Scientist: One arginine on a target helix meets a tyrosine, an asparagine, a tryptophan and an aspartate from our starting nanobody. The target is a protein-tyrosine-phosphatase from the PVC group.

Target sequence: MGLFNKKFTIVVACKANITRSAYLHGYMEHYLKEHLPYARKKIRILSAGVKARSGGSASQVVKHVAKVNGFNLRSHHSDPFSKKLVKQADVILLMEQWQKDALLEHFPKAKDKTFLLTEYLWHGDTKDICDIPDPTGQNTADYEEFIAVAHAEIDRIFRELGREGII

Starting nanobody: QVQLQESGGGLVQAGGSLRLSCAVSGITFSLSLMYWYRQAPGKQRELVAIILPLDRTRYADSAKGRFTISRDNTKNTVYLQMDNLKPEDTAVYYCNAWYNGGDYWGQGTQVTVSS

Modelled complex:
Amino acid sequence: MGLFNKKFTIVVACKANITRSAYLHGYMEHYLKEHLPYARKKIRILSAGVKARSGGSASQVVKHVAKVNGFNLRSHHSDPFSKKLVKQADVILLMEQWQKDALLEHFPKAKDKTFLLTEYLWHGDTKDICDIPDPTGQNTADYEEFIAVAHAEIDRIFRELGREGII
Amino acid sequence: QVQLQESGGGLVQAGGSLRLSCAVSGITFSLSLMYWYRQAPGKQRELVAIILPLDRTRYADSAKGRFTISRDNTKNTVYLQMDNLKPEDTAVYYCNAWYNGGDYWGQGTQVTVSS
Repeated sequence: MGLFNKKFTIVVACKANITRSAYLHGYMEHYLKEHLPYARKKIRILSAGVKARSGGSASQVVKHVAKVNGFNLRSHHSDPFSKKLVKQADVILLMEQWQKDALLEHFPKAKDKTFLLTEYLWHGDTKDICDIPDPTGQNTADYEEFIAVAHAEIDRIFRELGREGII
Repeated sequence: QVQLQESGGGLVQAGGSLRLSCAVSGITFSLSLMYWYRQAPGKQRELVAIILPLDRTRYADSAKGRFTISRDNTKNTVYLQMDNLKPEDTAVYYCNAWYNGGDYWGQGTQVTVSS
């Protein structure tokens, strides 16, 4: 065991870092705590938005959904991408293709570690790689679909990270 | 608790078809990741197919184009349709579920493909 356990840093991001990536950030930490506690020392979760302002709170809808799912987003504060954050990331996960394109326009060296959430460690049909739409301002069903997809993709990604030996 | 029960295995001639089923209880099936694995005598267990929520699928190269994984969330059942079977498909086939960090396995069902 070395003097420091270097953590694998995952940055999850969307447009504003107040709905989708805010929820995913909290859910991933909750998942590690509740289901993969031994992996917590190996993984660091950060979040950002490609159009984010600093210091914004998570939206009220996803704060409520987090409570229903057994965690809270009270301490969440939005962040924009910075060169430092991009450099810290081992992998960057975006919700939509346009966000990936926007990030890589400013940080082209991140190309090999930037993926859509549905793309990362996905070995199936490339037709199944898709955007995760913004549920903001939509009905309950759109939020429920976002939550279902988010939970499934996080389950998949953590299992695959285990197969890769990272956790 | 969590139970996975495979069925539908058996003896079939090369070129034939079988449909495997796996009934699942004790987890939220519609949110679980479902897998089929197989293990031939003297070989390591290998992935055959994956189906995720919203019916996203993945296949091993040996199964692609011949096998189809599907699920019925109303019956908590995952299926593997196996067509154009070959003797090298002979194995015990295992249903596997991954849900919230939990890894659950069925007992397996034998598939034997005669030449």

Colleague: That is the target's Arg159, numbering each chain sequentially rather than by an antibody scheme. Every structure and binding outcome here is a computed prediction, with no measurement behind it.

Scientist: How does the nanobody fare with R56V+W98F+Y99F? In CDR2, Arg56 bonds to the target's Glu153 and Asp128. In CDR3, Trp98 lies against target Asp155 and Arg159, hydrogen-bonding to the former's backbone, while Tyr99 grazes Asp155.

Colleague: It is expected to be a much weaker binder, with no reliable pose. Losing a salt bridge and hydrogen bonds together may explain that.

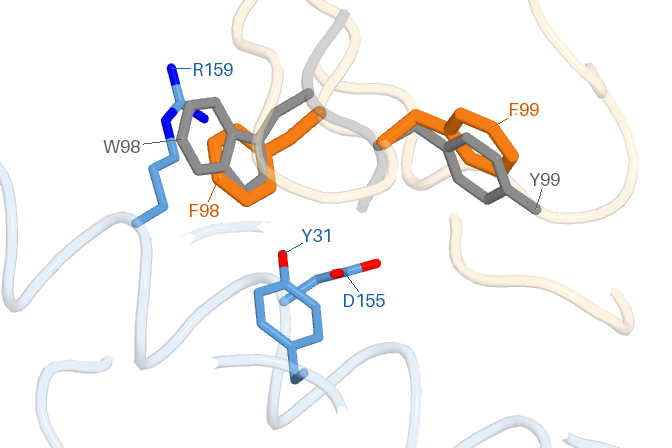
W98F and Y99F near target Tyr31, Asp155 and Arg159, with old side chains gray, new ones orange and target residues blue. In every panel, a dashed line is a polar contact in that particular model; the text goes by what most predictions agree on, which may be fewer bonds.

Scientist: What about P53E+Y99N? Pro53 of CDR2 rests on the target's Ala152.

Colleague: Again we expect a far weaker binder, and its placement is uncertain. Glutamate may suit that small nonpolar surface poorly, though Y99N could contribute.

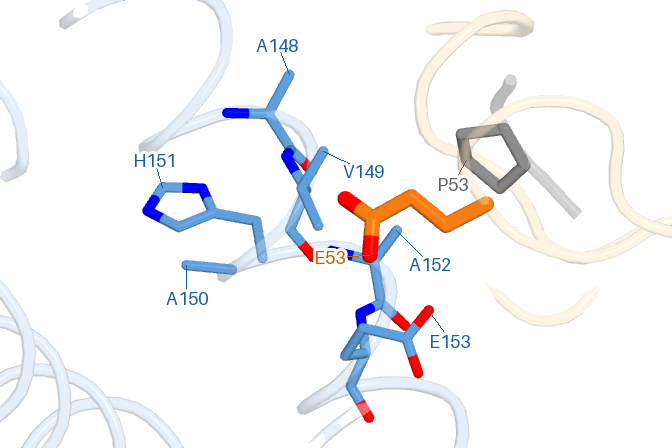
P53E overlaid on the parent's pose, near target Ala152 and Glu153.

Scientist: And N100G? Asn100 in CDR3 touches the target's His35 and bonds to it through its own backbone.

Colleague: A weaker binder is expected. No dependable pose emerges; glycine might loosen the loop.

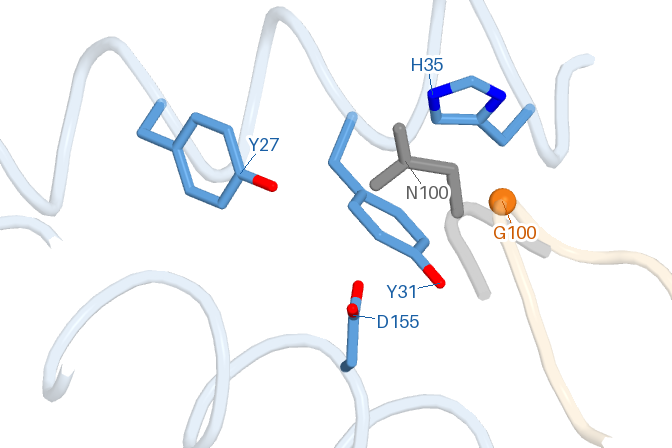
N100G near target Tyr31, His35 and Asp155.

Scientist: Suppose we use W98K+N100T, changing the residues against target Asp155, Arg159 and His35?

Colleague: That is predicted to be weaker too, without a trustworthy pose. Lysine lacks the broad ring and could bring positive charge near Arg159, but the mutations are not separated.

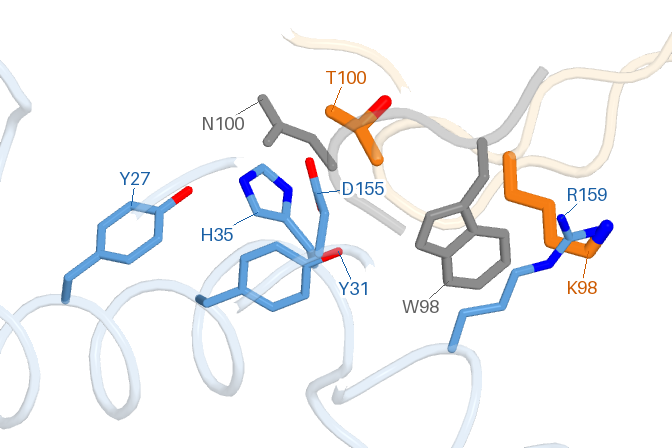
W98K and N100T overlaid on the parent's pose, near target His35, Asp155 and Arg159.

Scientist: What does L52F do? Leu52 in CDR2 contacts target Trp122 and Arg156.

Colleague: Expect a much weaker binder. The model cannot place it confidently; perhaps a rigid ring is too bulky here.

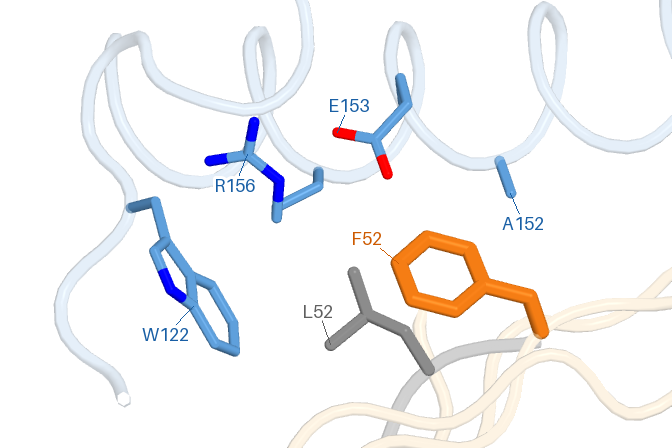
L52F near target Trp122 and Arg156.

Scientist: And L31K+L52M? That also replaces Leu31 in CDR1, which just brushes target Asp155.

Colleague: This design is expected to be a stronger binder and becomes the parent sequence. Met52 lies against target Ala152 and Glu153, while Lys31 makes no lasting contact. A flexible, unbranched side chain may fit that helix better.

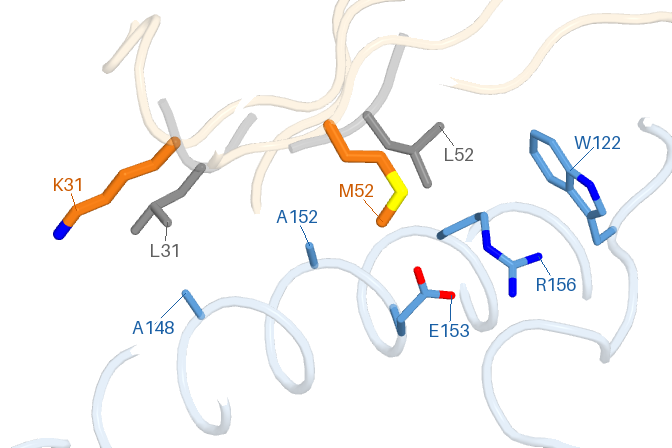
L31K and L52M, with target Trp122, Ala152, Glu153 and Arg156.

Scientist: What about W98Y+N100S? Trp98 and the Asn100 backbone now both hydrogen-bond to target Asp155, and Asn100 still touches His35.

Colleague: The prediction is a far weaker binder. Tyr98 still packs against Asp155 and Arg159 but bonds to the target's Tyr31, and the Ser100 backbone bonds to His35. Losing the hydrogen bonds to Asp155 may matter.

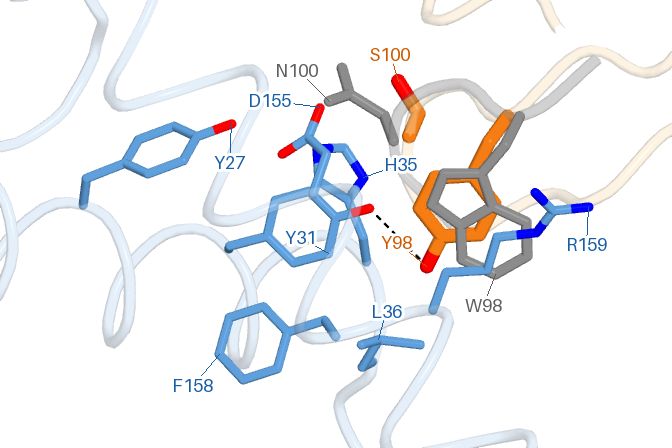
W98Y and N100S near target Tyr31, His35, Asp155 and Arg159.

Scientist: And N100G on this parent sequence, at that same position by target His35 and Asp155?

Colleague: It is expected to be a much weaker binder. The glycine backbone bonds to His35, Trp98 trades one Asp155 bond for target Tyr31, and Met52 leaves Glu153. The effect seems to spread beyond the loop.

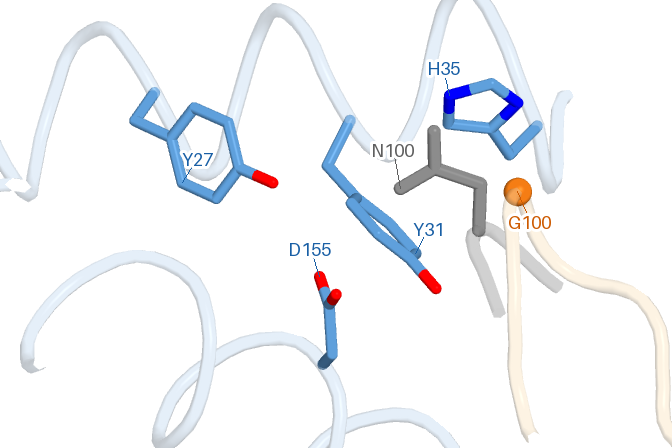
N100G with target Tyr27, Tyr31, His35 and Asp155.

Scientist: How about D103W? Asp103 in CDR3 forms a salt bridge with target Arg159.

Colleague: A far weaker binder is predicted, with no settled pose. Tryptophan adds bulk and removes the charge pairing, probably a poor trade.

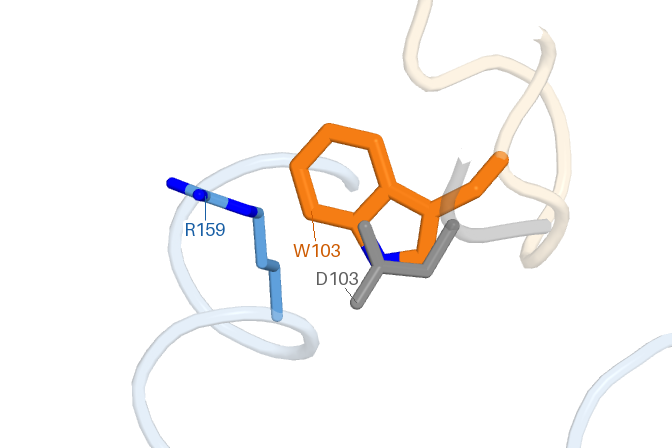
D103W beside target Arg159.

Scientist: What happens with L33W+R58M? Leu33 in CDR1 contacts target Ala152, Asp155 and Arg156. Arg58 in CDR2 pairs with target Glu153, bonds to the Thr118 backbone and lies against Trp122 and Asp128, close to the like-charged Arg156.

Colleague: We expect a much weaker binder, with no reliable placement. Methionine cannot replace those polar bonds, and tryptophan may crowd the helix; either could be responsible.

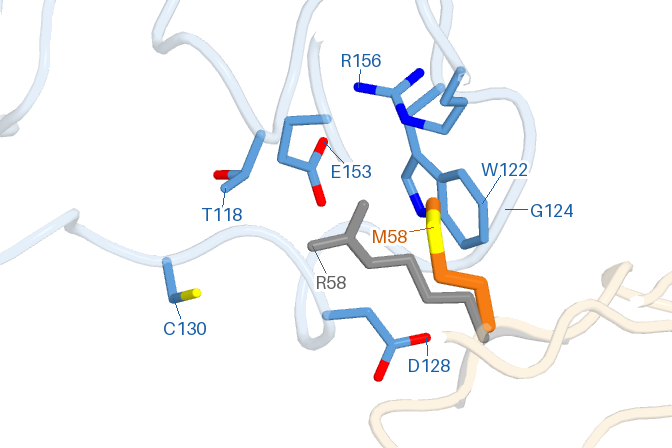
R58M overlaid on the parent's pose, near target Thr118, Trp122, Glu153 and Arg156.

Scientist: And Y35H+L54I+Y59W? Our Tyr35 in CDR1 leans on target Arg159. In CDR2, Leu54 touches target Ala148, and Tyr59 skims the loop around Asp125.

Colleague: Far weaker again, by prediction, and the pose is uncertain. Histidine offers Arg159 a smaller ring, but the cause could lie with any of these mutations.

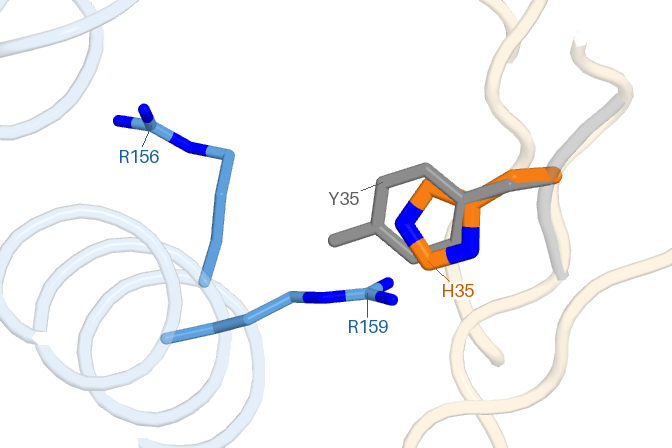
Y35H overlaid on the parent's pose, near target Arg156 and Arg159.

Scientist: What if we revert with M52L, where methionine contacts target Ala152 and Glu153?

Colleague: That is expected to be a weaker binder. Leucine keeps only Ala152, and Asn100 loses its Asp155 bond, although our Tyr37 and Trp98 gain bonds to target Arg159 and Tyr31. Since Lys31 stays, this supports a benefit from methionine itself.

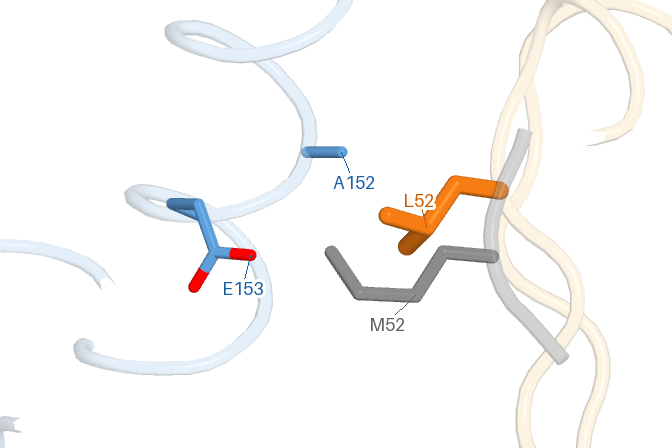
M52L beside target Ala152 and Glu153.

Scientist: What about S32A+M34L+N100G? Ser32 and Met34 in CDR1 have no stable target contact, while Asn100 meets target His35 and Asp155.

Colleague: This is expected to be a much stronger binder, and it is the new parent sequence. Ala32 and Leu34 also stay off the target, and the Gly100 backbone bonds to His35. Our framework Tyr37 switches from target Arg163 to Arg159, Trp98 trades one Asp155 bond for Tyr31, and Pro53 leaves Ala152. N100G alone is unfavorable, so one or both CDR1 mutations appear to make the difference, perhaps through loop shape.

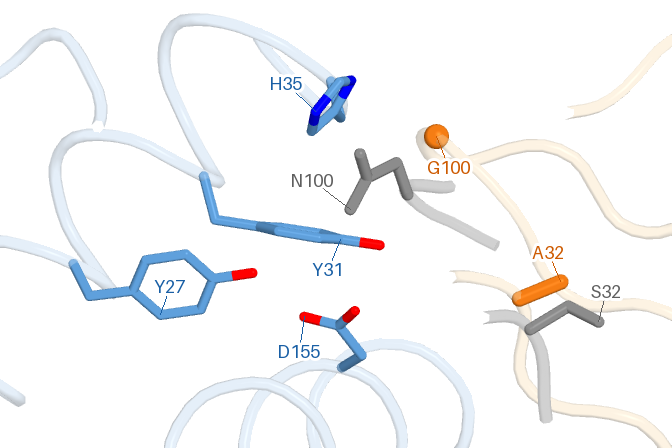
N100G and S32A, with target Tyr31, His35 and Asp155.

Scientist: And L33I+R56N+D103Y? Leu33 contacts target Ala152, Asp155 and Arg156, Arg56 touches Val149 and pairs with Glu153, and Asp103 pairs with Arg159.

Colleague: Expect a far weaker binder, lacking a dependable pose. Removing the Arg159 charge partner is a plausible cause, as with D103W, but it is not isolated here.

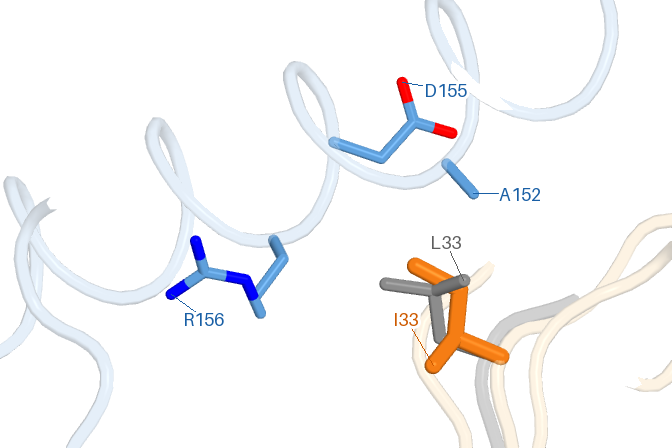
L33I overlaid on the parent's pose, near target Ala152, Asp155 and Arg156.

Scientist: What does T57N do? Thr57 in CDR2 only grazes target Asp128.

Colleague: It gives a predicted stronger binder and becomes the parent sequence. Asn57 hardly touches Asp128 either, so its own contacts don't explain the gain. Nearby, Ile50 gains target Arg156 and Pro53 gains Ala148 and Ala152, while Leu54 leaves Ala148 and Arg56 loses Val149 and its Glu153 salt bridge. CDR2 may be settling differently.

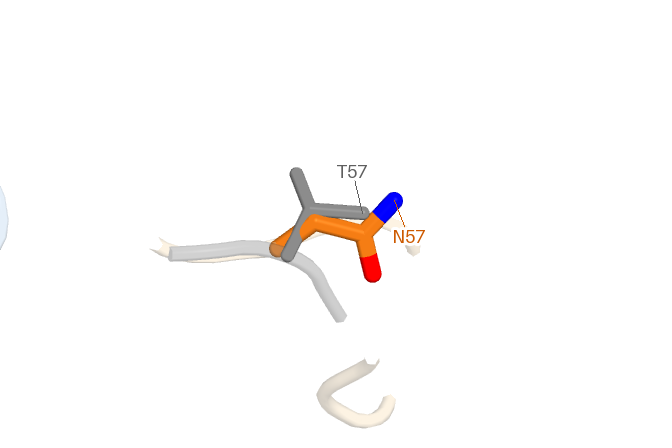
T57N, with no target residue near enough to draw.

Scientist: And I50Y+R58L? Ile50 in CDR2 lies against target Trp122 and Arg156. Arg58 still bonds to Glu153 and the Thr118 backbone, and packs against Trp122 and Asp128.

Colleague: The expectation is a much weaker binder. The pose shifts: Tyr50 keeps only Trp122, and Leu58 moves to target His123 and Gly124. Our Tyr37 loses Arg159 and Leu47 loses Trp122, though Arg56 takes over the Thr118 bond. Added bulk or the missing salt bridge could drive the shift.

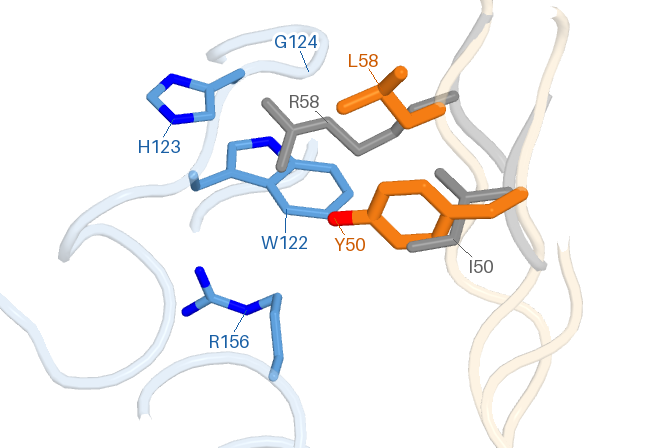
I50Y and R58L near target Trp122, His123, Gly124 and Arg156, with the old binder overlaid on the new pose.

Scientist: Which design is best overall?

Colleague: The one carrying L31K+S32A+M34L+L52M+T57N+N100G. It has a confidently modelled interface and is expected to be a much stronger binder than the start.

Final sequence: QVQLQESGGGLVQAGGSLRLSCAVSGITFSKALLYWYRQAPGKQRELVAIIMPLDRNRYADSAKGRFTISRDNTKNTVYLQMDNLKPEDTAVYYCNAWYGGGDYWGQGTQVTVSS

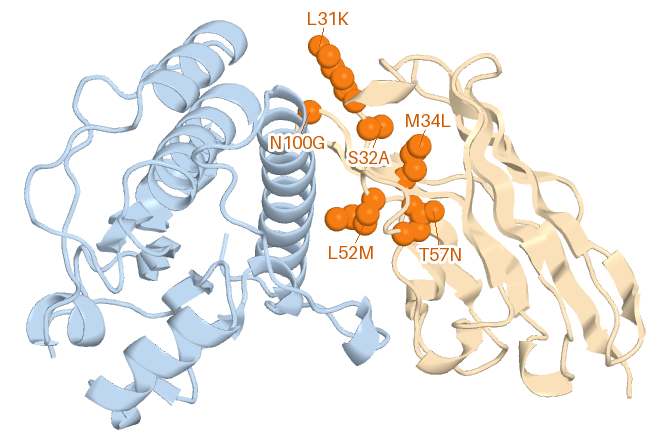
The final complex, with the target pale blue, the nanobody pale orange and mutated side chains as orange spheres.

Scientist: So what does this target want?

Colleague: The predictions favor surrounding its Arg159 with the nanobody's aromatic Tyr35, Tyr37 and Trp98, polar Asn96 and acidic Asp103. Along the target helix from Ala148 to Arg156, they favor modest nonpolar side chains: Leu33, Ile50, Pro53 and a flexible Met52. Our Arg58 supplies a positive charge for target Glu153, Leu47 and Ile50 cover Trp122, and framework Lys64 pairs with Asp125 and Asp128.

They disfavor aromatic rings at nanobody positions 52 and 103. Designs with rings at 33 or 50, or without Trp98 or Arg58, also fare poorly, though always with other mutations present. Asn57 helps despite little contact, and Gly100 is favored only alongside the Ala32 and Leu34 pair.